Side-chain substitutions in a minibinder against a SWIM-type domain protein

The target was a bacterial SWIM-type domain-containing protein.

Target sequence: MLTQPIPEVTSGDVDRVVRRDFPEEKHAEVLEILSVYGRESWQCGEDRVRLAALKLADGDVGKLRGEIDRAVLDYHGVISGAEYPGYAVEVGCCGLPMDDEHCEHAAHAKEVIDDDWRQYRVWLEG

Starting binder, an 86-residue minibinder: MSAEELAKEIIEKIRESIEEGSEEFREYLFDVSEYSYSELPEILKIVNEEVEKFPPEYSIDVYFDLSKGYLVVEIDFDKYERELLR

Modelled complex:
């Protein structure tokens, strides 16, 4: 069965990426922006969502603010765009179930998912 | 229809689905393309505050698909979807 692995991340990973991607003088502002997501009881997965937003921001505070504001409304889109950016572009338009044995995209889907996972792990751990 | 009225309609749909029961995943789409960006958080808040009162054995996920102009409600009677965010 084809699945998209879920990254197991912590607040420690969030702190490390903030220090890695932003100069020290920006850290207080970055942490304040990140805190916007998770203020409501239904806004779960704070570390995962925040890391996704940090990846999409690519070191740009303005972009980070935009991604966090978007996550409040559409956290699936933020997570998907950071963790599995290739999947939606290359596979999601197939129309057949991902695990259908007759779908030629099934083999391609696995390759795309593996590539997406690898790029995310490289980004997260680098 | 006002943001509050839409939120109530969504909540009623969720309540109806829960009362009907199912062993299958359910998905509902609500067109929100006519609402301003400033109205969307209110809809989400009202719906989620009510959803938190539902029996905990259901996995109910409410979010926007802004690219398509929908509010999405996903109900999973085996809690699979909720565990994706843990």
């Amino acid at each position: 069965m084809l699945t998209q692995p879920i990254p197991e991340v912590t607040s420690g990973d969030v702190d490390r990426v903030v220090r890695r991607d932003f100069p020290e003088e920006k850290h207080a502002e970055v942490l304040e922006i990140l805190s916007v997501y998770g203020r409501e009881s239904w806004q779960c997965g704070e570390d995962r969502v925040r890391l996704a937003a940090l990846k999409l921001a690519d070191g740009d505070v303005g972009k980070l603010r935009g991604e966090i504001d978007r996550a409040v409304l559409d956290y699936h889109g933020v997570i998907s765009g950071a963790e599995y950016p290739g999947y939606a572009v290359e596979v999601g338009c197939c129309g057949l179930p991902m695990d259908d044995e007759h779908c030629e995209h099934a083999a391609h889907a696995k390759e795309v998912i593996d590539d997406d996972w690898r790029q995310y792990r490289v980004w997260l751990e680098g | 229809m006002s943001a509050e009225e839409l939120a109530k309609e969504i909540i009623e749909k969720i309540r109806e689905s829960i009362e009907e029961g199912s062993e299958e995943f359910r998905e509902y789409l609500f067109d929100v393309s006519e609402y301003s960006y400033s109205e969307l958080p209110e809809i989400l808040k009202i719906v989620n505050e009510e959803v938190e009162k539902f029996p905990p054995e259901y996995s109910i996920d409410v979010y926007f698909d802004l690219s398509k102009g929908y509010l999405v409600v996903e109900i999973d009677f085996d809690k699979y979807e909720r565990e994706l965010l843990r």

All structures and changes in binding described here were computed, not measured.

The first design, Leu40Gly+Glu49Ala, altered the binder's second helix, where Leu40 lay against target Leu73 and Glu49 rested on target Trp42, near the like charge of target Glu40. Predicted binding went down sharply, and the starting binder remained the reference. No reliable complex was obtained. Glycine removes a hydrophobic side chain and tends to destabilize helices, so it was a plausible cause, although it was not tested alone.

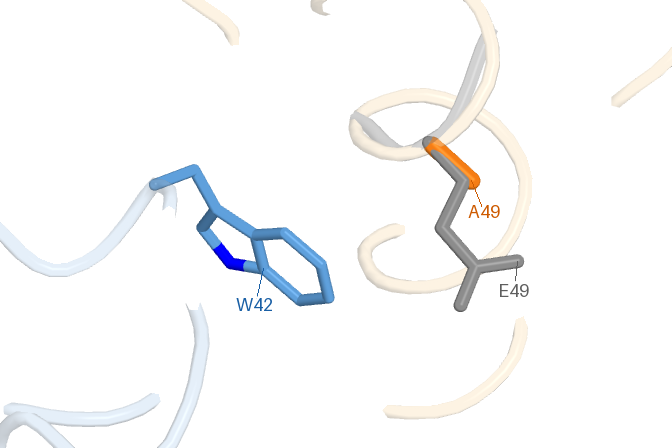
Glu49Ala overlaid on the reference pose beside target Trp42, with the old side chain gray, the new one orange and target residues blue. Throughout, dashed lines are the polar contacts of just the one model drawn; some don't hold up in repeat predictions, and the text doesn't count them.

Leu40Lys+Pro41Leu+Val73Ala changed two helical neighbors that touched target Leu73, along with a third-strand valine that had no steady target contact. This design improved predicted binding and became the reference. Lys40 and Leu41 both still met target Leu73, and hydrogen bonds appeared from binder Tyr37 to the backbone of target Asp69 and from the backbone of binder Leu66 to target Asp74. Lysine's hydrocarbon stem can cover a leucine, and replacing proline may have eased the helix, but the credit could not be divided.

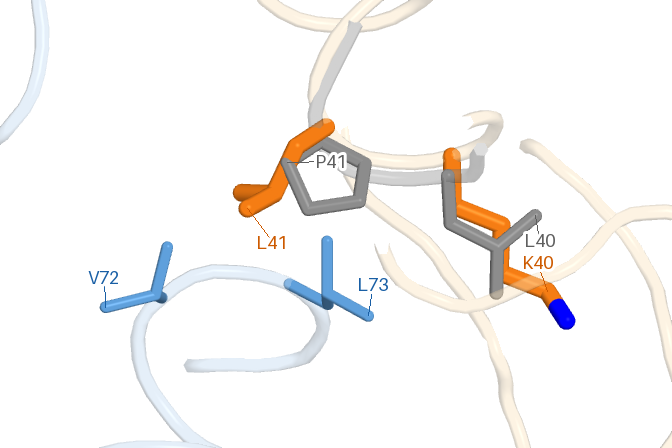
Pro41Leu and Leu40Lys with target Val72 and Leu73.

In Leu44Arg+Glu52Ala+Leu85Ser, the original Leu44 touched target Leu73, Glu52 hydrogen-bonded to target Ser41, and Leu85, in the third helix, shared a backbone hydrogen bond with target Gly45. The substitutions greatly weakened predicted binding and were dropped. The model could not place the binder with confidence, perhaps because arginine brought a charge into the hydrophobic patch around target Leu73.

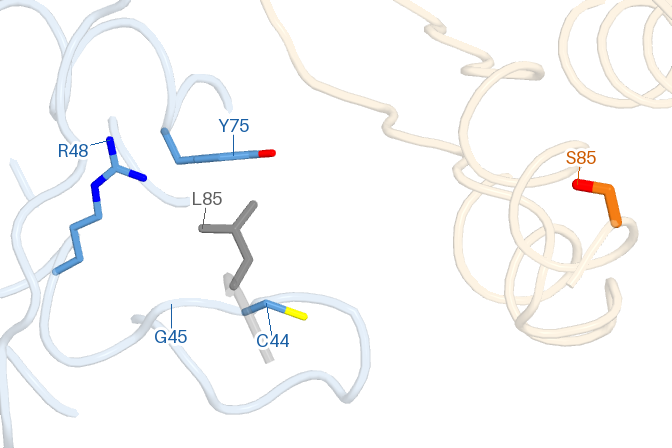
Leu85Ser overlaid on the reference pose, with target Cys44, Gly45, Arg48 and Tyr75.

Glu52Lys+Asp61Pro replaced the binder's partner for target Ser41 and a second-strand aspartate that hydrogen-bonded to target Tyr75 and His76. What it produced was weaker predicted binding, so the reference stood. Lys52 only grazed target Ser41, and Pro61 scarcely reached target Tyr75. The lost hydrogen bonds, and proline's poor fit in a strand, probably outweighed a new bond from the backbone of binder Leu84 to target Arg48.

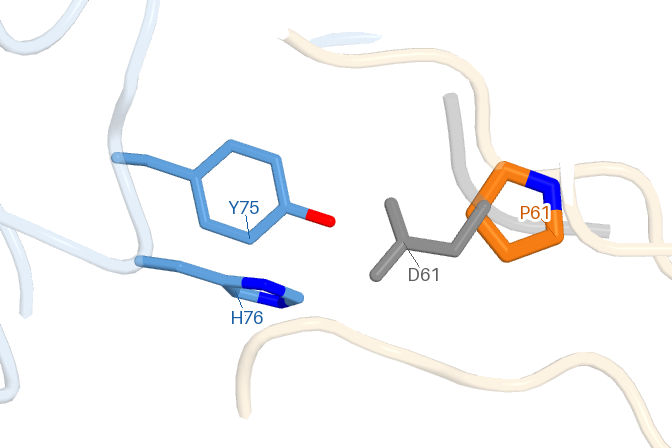
Asp61Pro with target Tyr75 and His76.

Leu44Glu+Glu52Gln+Leu66Phe again changed the binder's contacts with target Leu73 and Ser41, and added a loop leucine that nestled against target Arg70, Leu73 and Asp74. Compared with the reference, it was predicted to bind far worse and was discarded. No dependable pose emerged. A charge at position 44 was again suspect, although the larger ring at 66 might also have crowded the site.

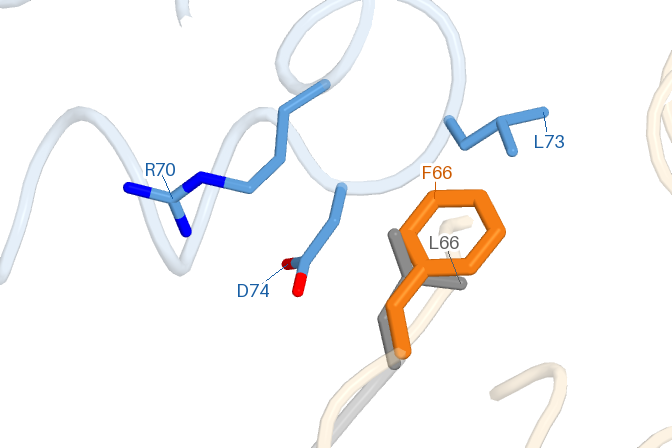
Leu66Phe overlaid on the reference pose, with target Arg70, Leu73 and Asp74.

Lys40Tyr+Glu52Tyr+Asp65Arg exchanged the binder residues facing target Leu73 and Ser41, plus a second-strand aspartate close to the like charge of target Asp74. Here computed binding fell steeply, and nothing was kept. The binder's position became uncertain. Arginine might have complemented target Asp74, but any such benefit was hidden, possibly by the bulk of the tyrosines.

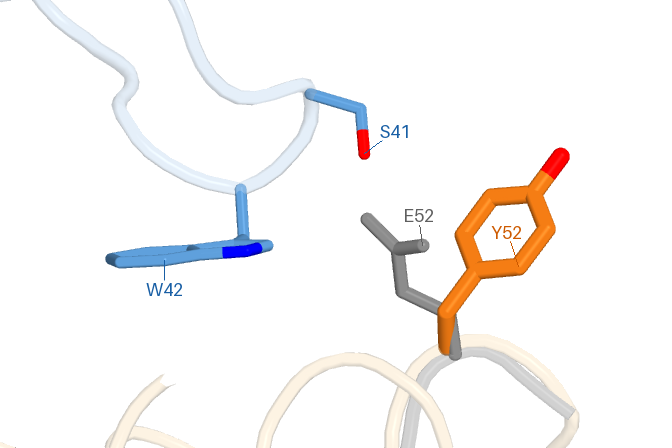
Glu52Tyr overlaid on the reference pose, with target Ser41 and Trp42.

Asn48Leu+Glu52Asp concerned the stretch of the second helix where Asn48 leaned on target Trp42 and Glu52 bonded to target Ser41. The pair severely impaired predicted binding and was set aside. With no trustworthy complex, the cause remained unclear. Leucine can suit a tryptophan surface but is shaped differently from asparagine, while aspartate is shorter than glutamate and less favorable in helices.

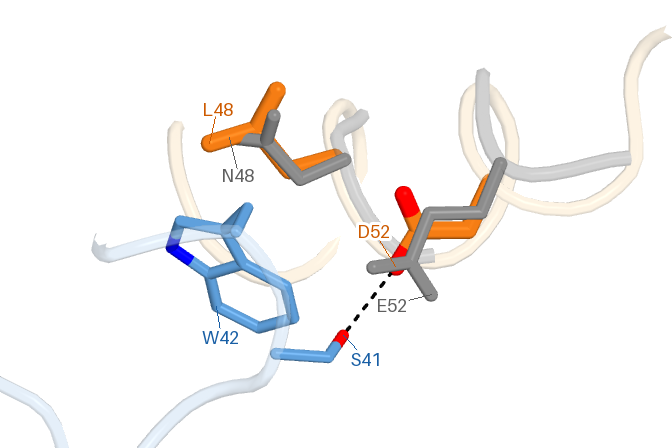
Glu52Asp and Asn48Leu with target Ser41 and Trp42.

Tyr37Met+Tyr63Leu+Leu85Phe replaced a helical tyrosine that touched target Leu73 and bonded to the backbone of target Asp69, a strand tyrosine lying against target Tyr75 and His76, and the leucine beside target Gly45. It weakened predicted binding greatly, leaving the reference in place. No convincing pose was found. Losing the aromatic rings and their hydroxyls may have stripped away too much of the contact surface.

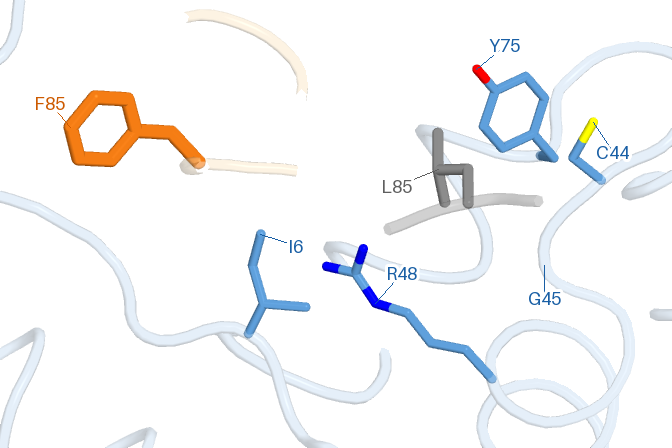
Leu85Phe overlaid on the reference pose, with target Ile6, Cys44, Gly45, Arg48 and Tyr75.

Gly69Asn added a side chain in the binder's third strand, at a position with no steady target contact. The result was much weaker predicted binding, and glycine was retained. Asn69 did not engage the target either, yet the pose shifted. Binder Leu44 left target Leu73, binder Tyr63 left target Tyr75, and binder Lys68 came to rest on target Leu73. Glycine probably permitted a backbone shape or close fit that held the binding surface in position.

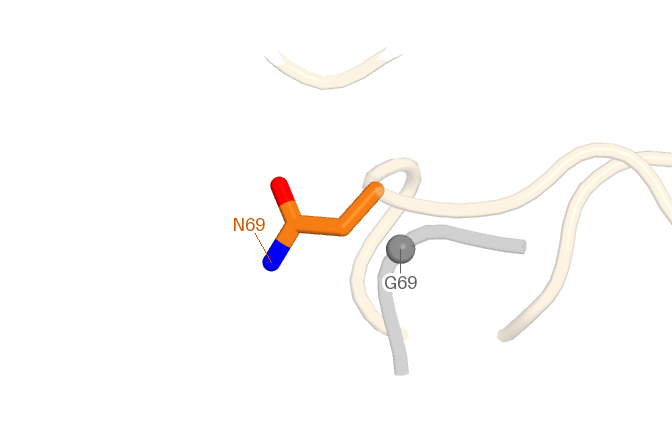
Gly69Asn, with no target residue near enough to be drawn.

Tyr63Phe+Asp65Ser+Leu66Ala trimmed the binder side chains next to target Tyr75 and His76, target Asp74, and target Arg70, Leu73 and Asp74, respectively. Against the reference, predicted binding was worse, and the design was not adopted. Phe63 touched only target His76, Ser65 hardly met target Asp74, and Ala66 kept its backbone hydrogen bond but lost the leucine's packing. The smaller contact surface apparently cost more than relief of charge repulsion could repay.

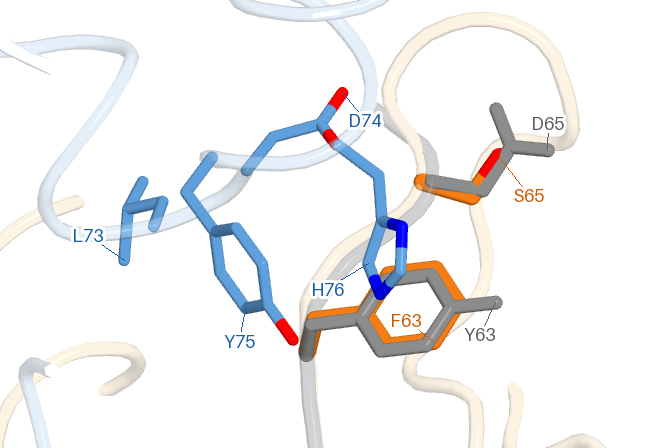
Tyr63Phe and Asp65Ser with target Leu73, Asp74, Tyr75 and His76.

Glu52Asp+Tyr63Phe+Phe64Glu combined two earlier substitutions, facing target Ser41 and target Tyr75 and His76, with one at Phe64, which covered target Leu73 and bonded to it backbone to backbone. Predicted binding dropped heavily, and the reference was unchanged. Asp52 and Glu64 preserved their predecessors' contacts, but Phe63 lost target Tyr75, the pose moved, and binder Leu66 lost its hold on target Leu73 and Asp74. Glutamate was probably a poor substitute for a hydrophobic ring, even with the backbone bond intact.

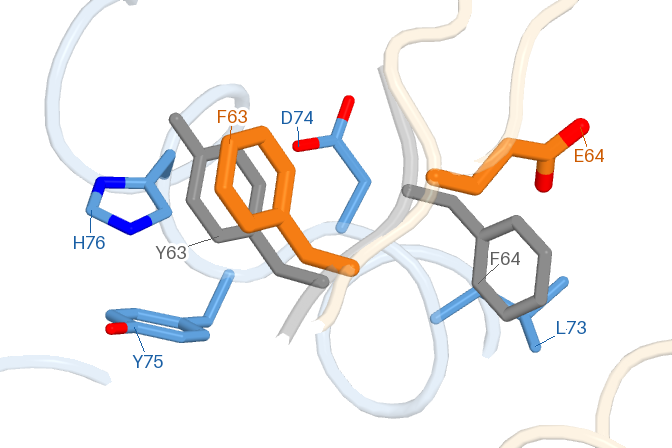
Tyr63Phe and Phe64Glu with target Leu73, Asp74, Tyr75 and His76.

Leu41Trp+Asp61Phe+Phe64Leu altered two binder residues around target Leu73 and the hydrogen-bond partner of target Tyr75 and His76. The combination badly impaired modelled binding and went no further. The complex could not be modelled reliably. All the new side chains were hydrophobic, which suggested that shape and polar pairing mattered as well as oiliness.

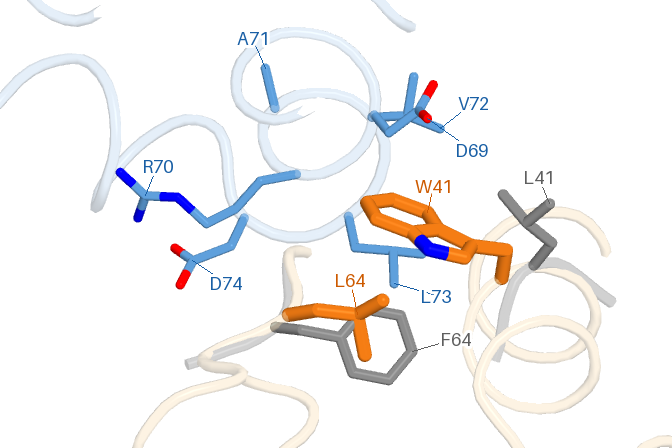
Leu41Trp and Phe64Leu overlaid on the reference pose, with target Asp69, Arg70, Ala71, Val72, Leu73 and Asp74.

Glu24Gly+Asp61Glu+Val72Ile lengthened the acid that bonded to target Tyr75 and His76, and changed a loop and a strand position with no steady target contact. It had essentially no effect on predicted binding and was not carried forward. Glu61 kept the hydrogen bonds, although neither it nor binder Tyr63 still packed against target Tyr75. A carboxylate of either length seemed able to serve here.

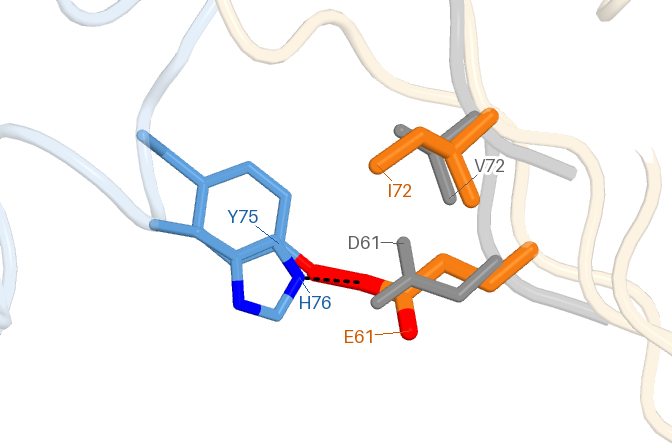
Asp61Glu and Val72Ile with target Tyr75 and His76.

Lys40Tyr+Phe64Leu+Arg86Gln changed two binder contacts with target Leu73 and the terminal arginine, which had no steady partner. What followed was far weaker predicted binding, so the reference held. The binder had no well-defined placement. Tyr40 and Leu64 had each appeared in an earlier design with the same result, making both suspect without singling out either.

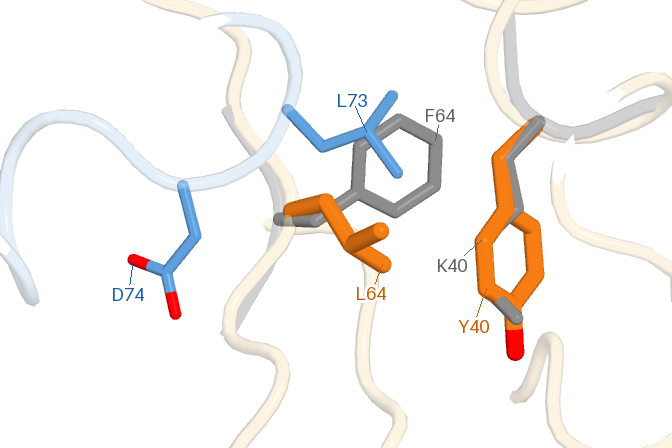
Phe64Leu and Lys40Tyr overlaid on the reference pose, with target Leu73 and Asp74.

Pro55Ala+Asp65Asn replaced a loop proline that made no steady target contact and the aspartate near target Asp74. Relative to the reference, it was predicted to bind better, and it became the new reference. Ala55 remained clear of the target, and Asn65 only brushed target Asp74. Removing the charge while keeping the shape probably relieved repulsion, although Ala55 may have contributed. Ser65 and Arg65 had also removed the acid, but alongside other interface changes that could have masked a gain.

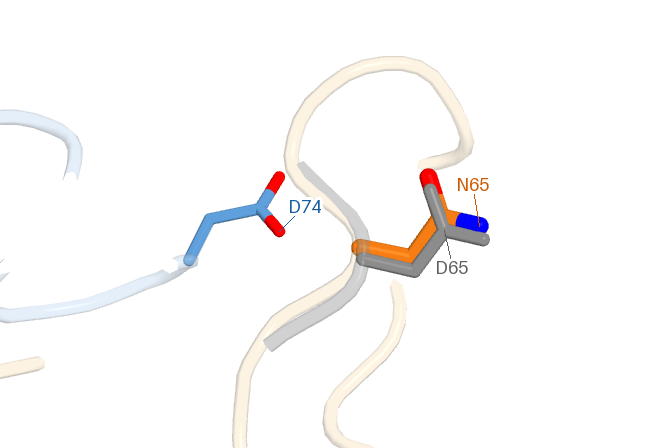
Asp65Asn with target Asp74.

Val32Ala shortened a binder loop residue that had no steady contact with the target. Predicted binding went up, and this design took over as the reference. Ala32 made no steady contact either, so the contacts did not explain the gain; a small adjustment within the binder was one possibility.

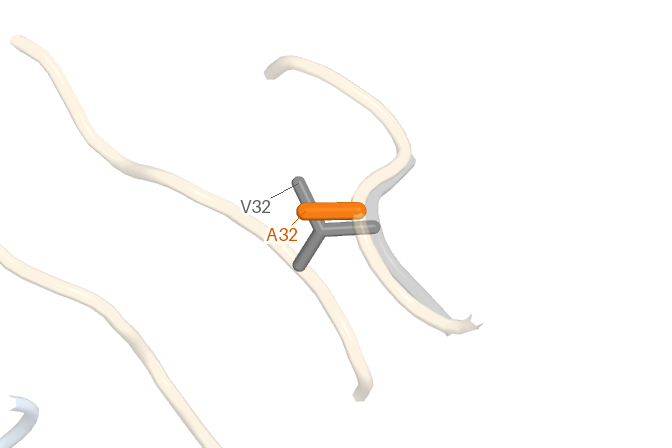
Val32Ala, with no target residue near enough to be drawn.

Glu49Leu+Glu52Leu+Arg86Asp replaced the glutamate beside target Trp42 and Glu40, the glutamate bonded to target Ser41, and an arginine that now grazed target Ile6. These substitutions hardly moved predicted binding and were not kept. Leu49 still rested on target Trp42, Leu52 barely reached target Ser41, and Asp86 had no steady contact. Relief of repulsion from target Glu40 may have offset the lost hydrogen bond. That bond was evidently dispensable here, so earlier losses could not simply be blamed on its removal.

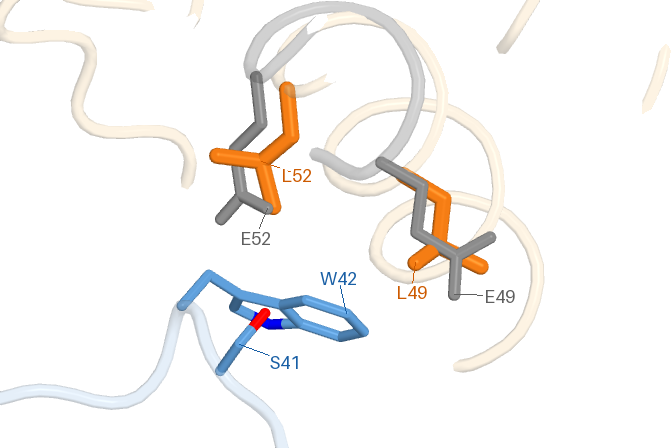
Glu49Leu and Glu52Leu with target Ser41 and Trp42.

Tyr37Phe+Asp61Gln+Tyr63Gln removed the hydroxyl that bonded to the backbone of target Asp69 and changed both strand residues facing target Tyr75 and His76. It weakened predicted binding, and the reference stayed. Phe37 still lay against target Asp69 and Leu73, without the hydrogen bond, and Gln61 bonded only to target Tyr75. Gln63 touched target Tyr75 and bonded to the backbone of target Tyr75 and His76, but this apparently did not make up for the lost hydroxyl, charge and ring.

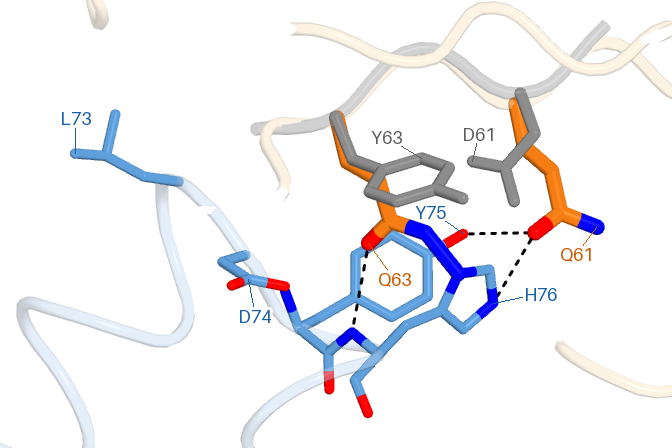
Tyr63Gln and Asp61Gln with target Leu73, Asp74, Tyr75 and His76.

Phe64Val changed only the strand residue that covered target Leu73 and paired with its backbone. It produced much weaker predicted binding and was rejected. No credible pose remained. Valine suits strands and can make the same backbone bond, so the missing ring was the likely cause, whether it served the interface, the binder's core or both. This agreed with the losses in designs containing Leu64 or Glu64.

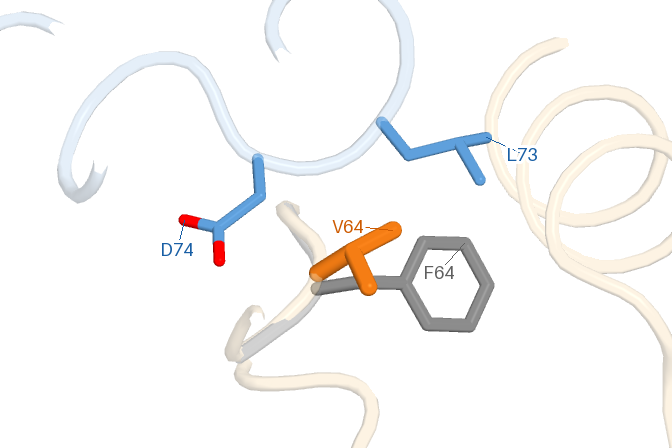
Phe64Val overlaid on the reference pose, with target Leu73 and Asp74.

The best design overall carried Val32Ala+Leu40Lys+Pro41Leu+Pro55Ala+Asp65Asn+Val73Ala. It was predicted to bind far better than the starting binder, with a confidently modelled interface.

Final binder: MSAEELAKEIIEKIRESIEEGSEEFREYLFDASEYSYSEKLEILKIVNEEVEKFAPEYSIDVYFNLSKGYLVAEIDFDKYERELLR

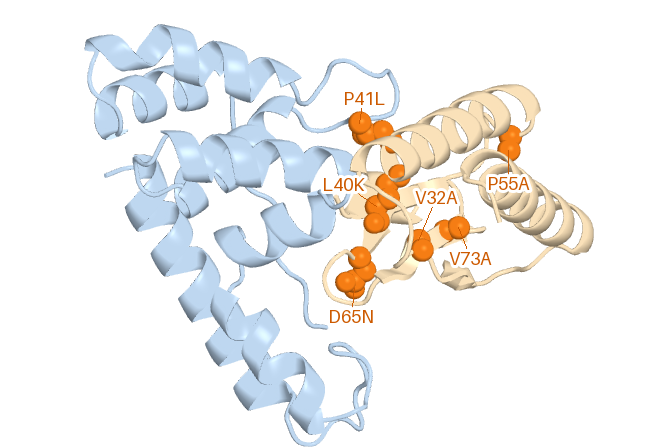
The final complex, with the target pale blue, the binder pale orange and side chains that differ from the start as orange spheres.

The predictions favored a binder that enclosed target Leu73 with Tyr37, the stem of Lys40, Leu41, Leu44, Phe64 and Leu66. The clearest need was phenylalanine at 64, whose backbone also paired with the target. Evidence from combined substitutions supported tyrosine at 37 and 63, leucine at 44 and 66, an acid at 61 for target Tyr75 and His76, and neutral asparagine at 65 beside target Asp74. Around target Trp42, the favored binder kept Asn48 and Lys45, the latter forming a salt bridge with target Glu40, while positions 49 and 52 tolerated a pair of leucines.

The predictions argued against a smaller side chain at binder position 64 and, less directly, against charge at 44, bulky rings at 40 or 41, and loss of the acid at 61. Away from the interface, they favored alanine at 32 and keeping glycine at 69.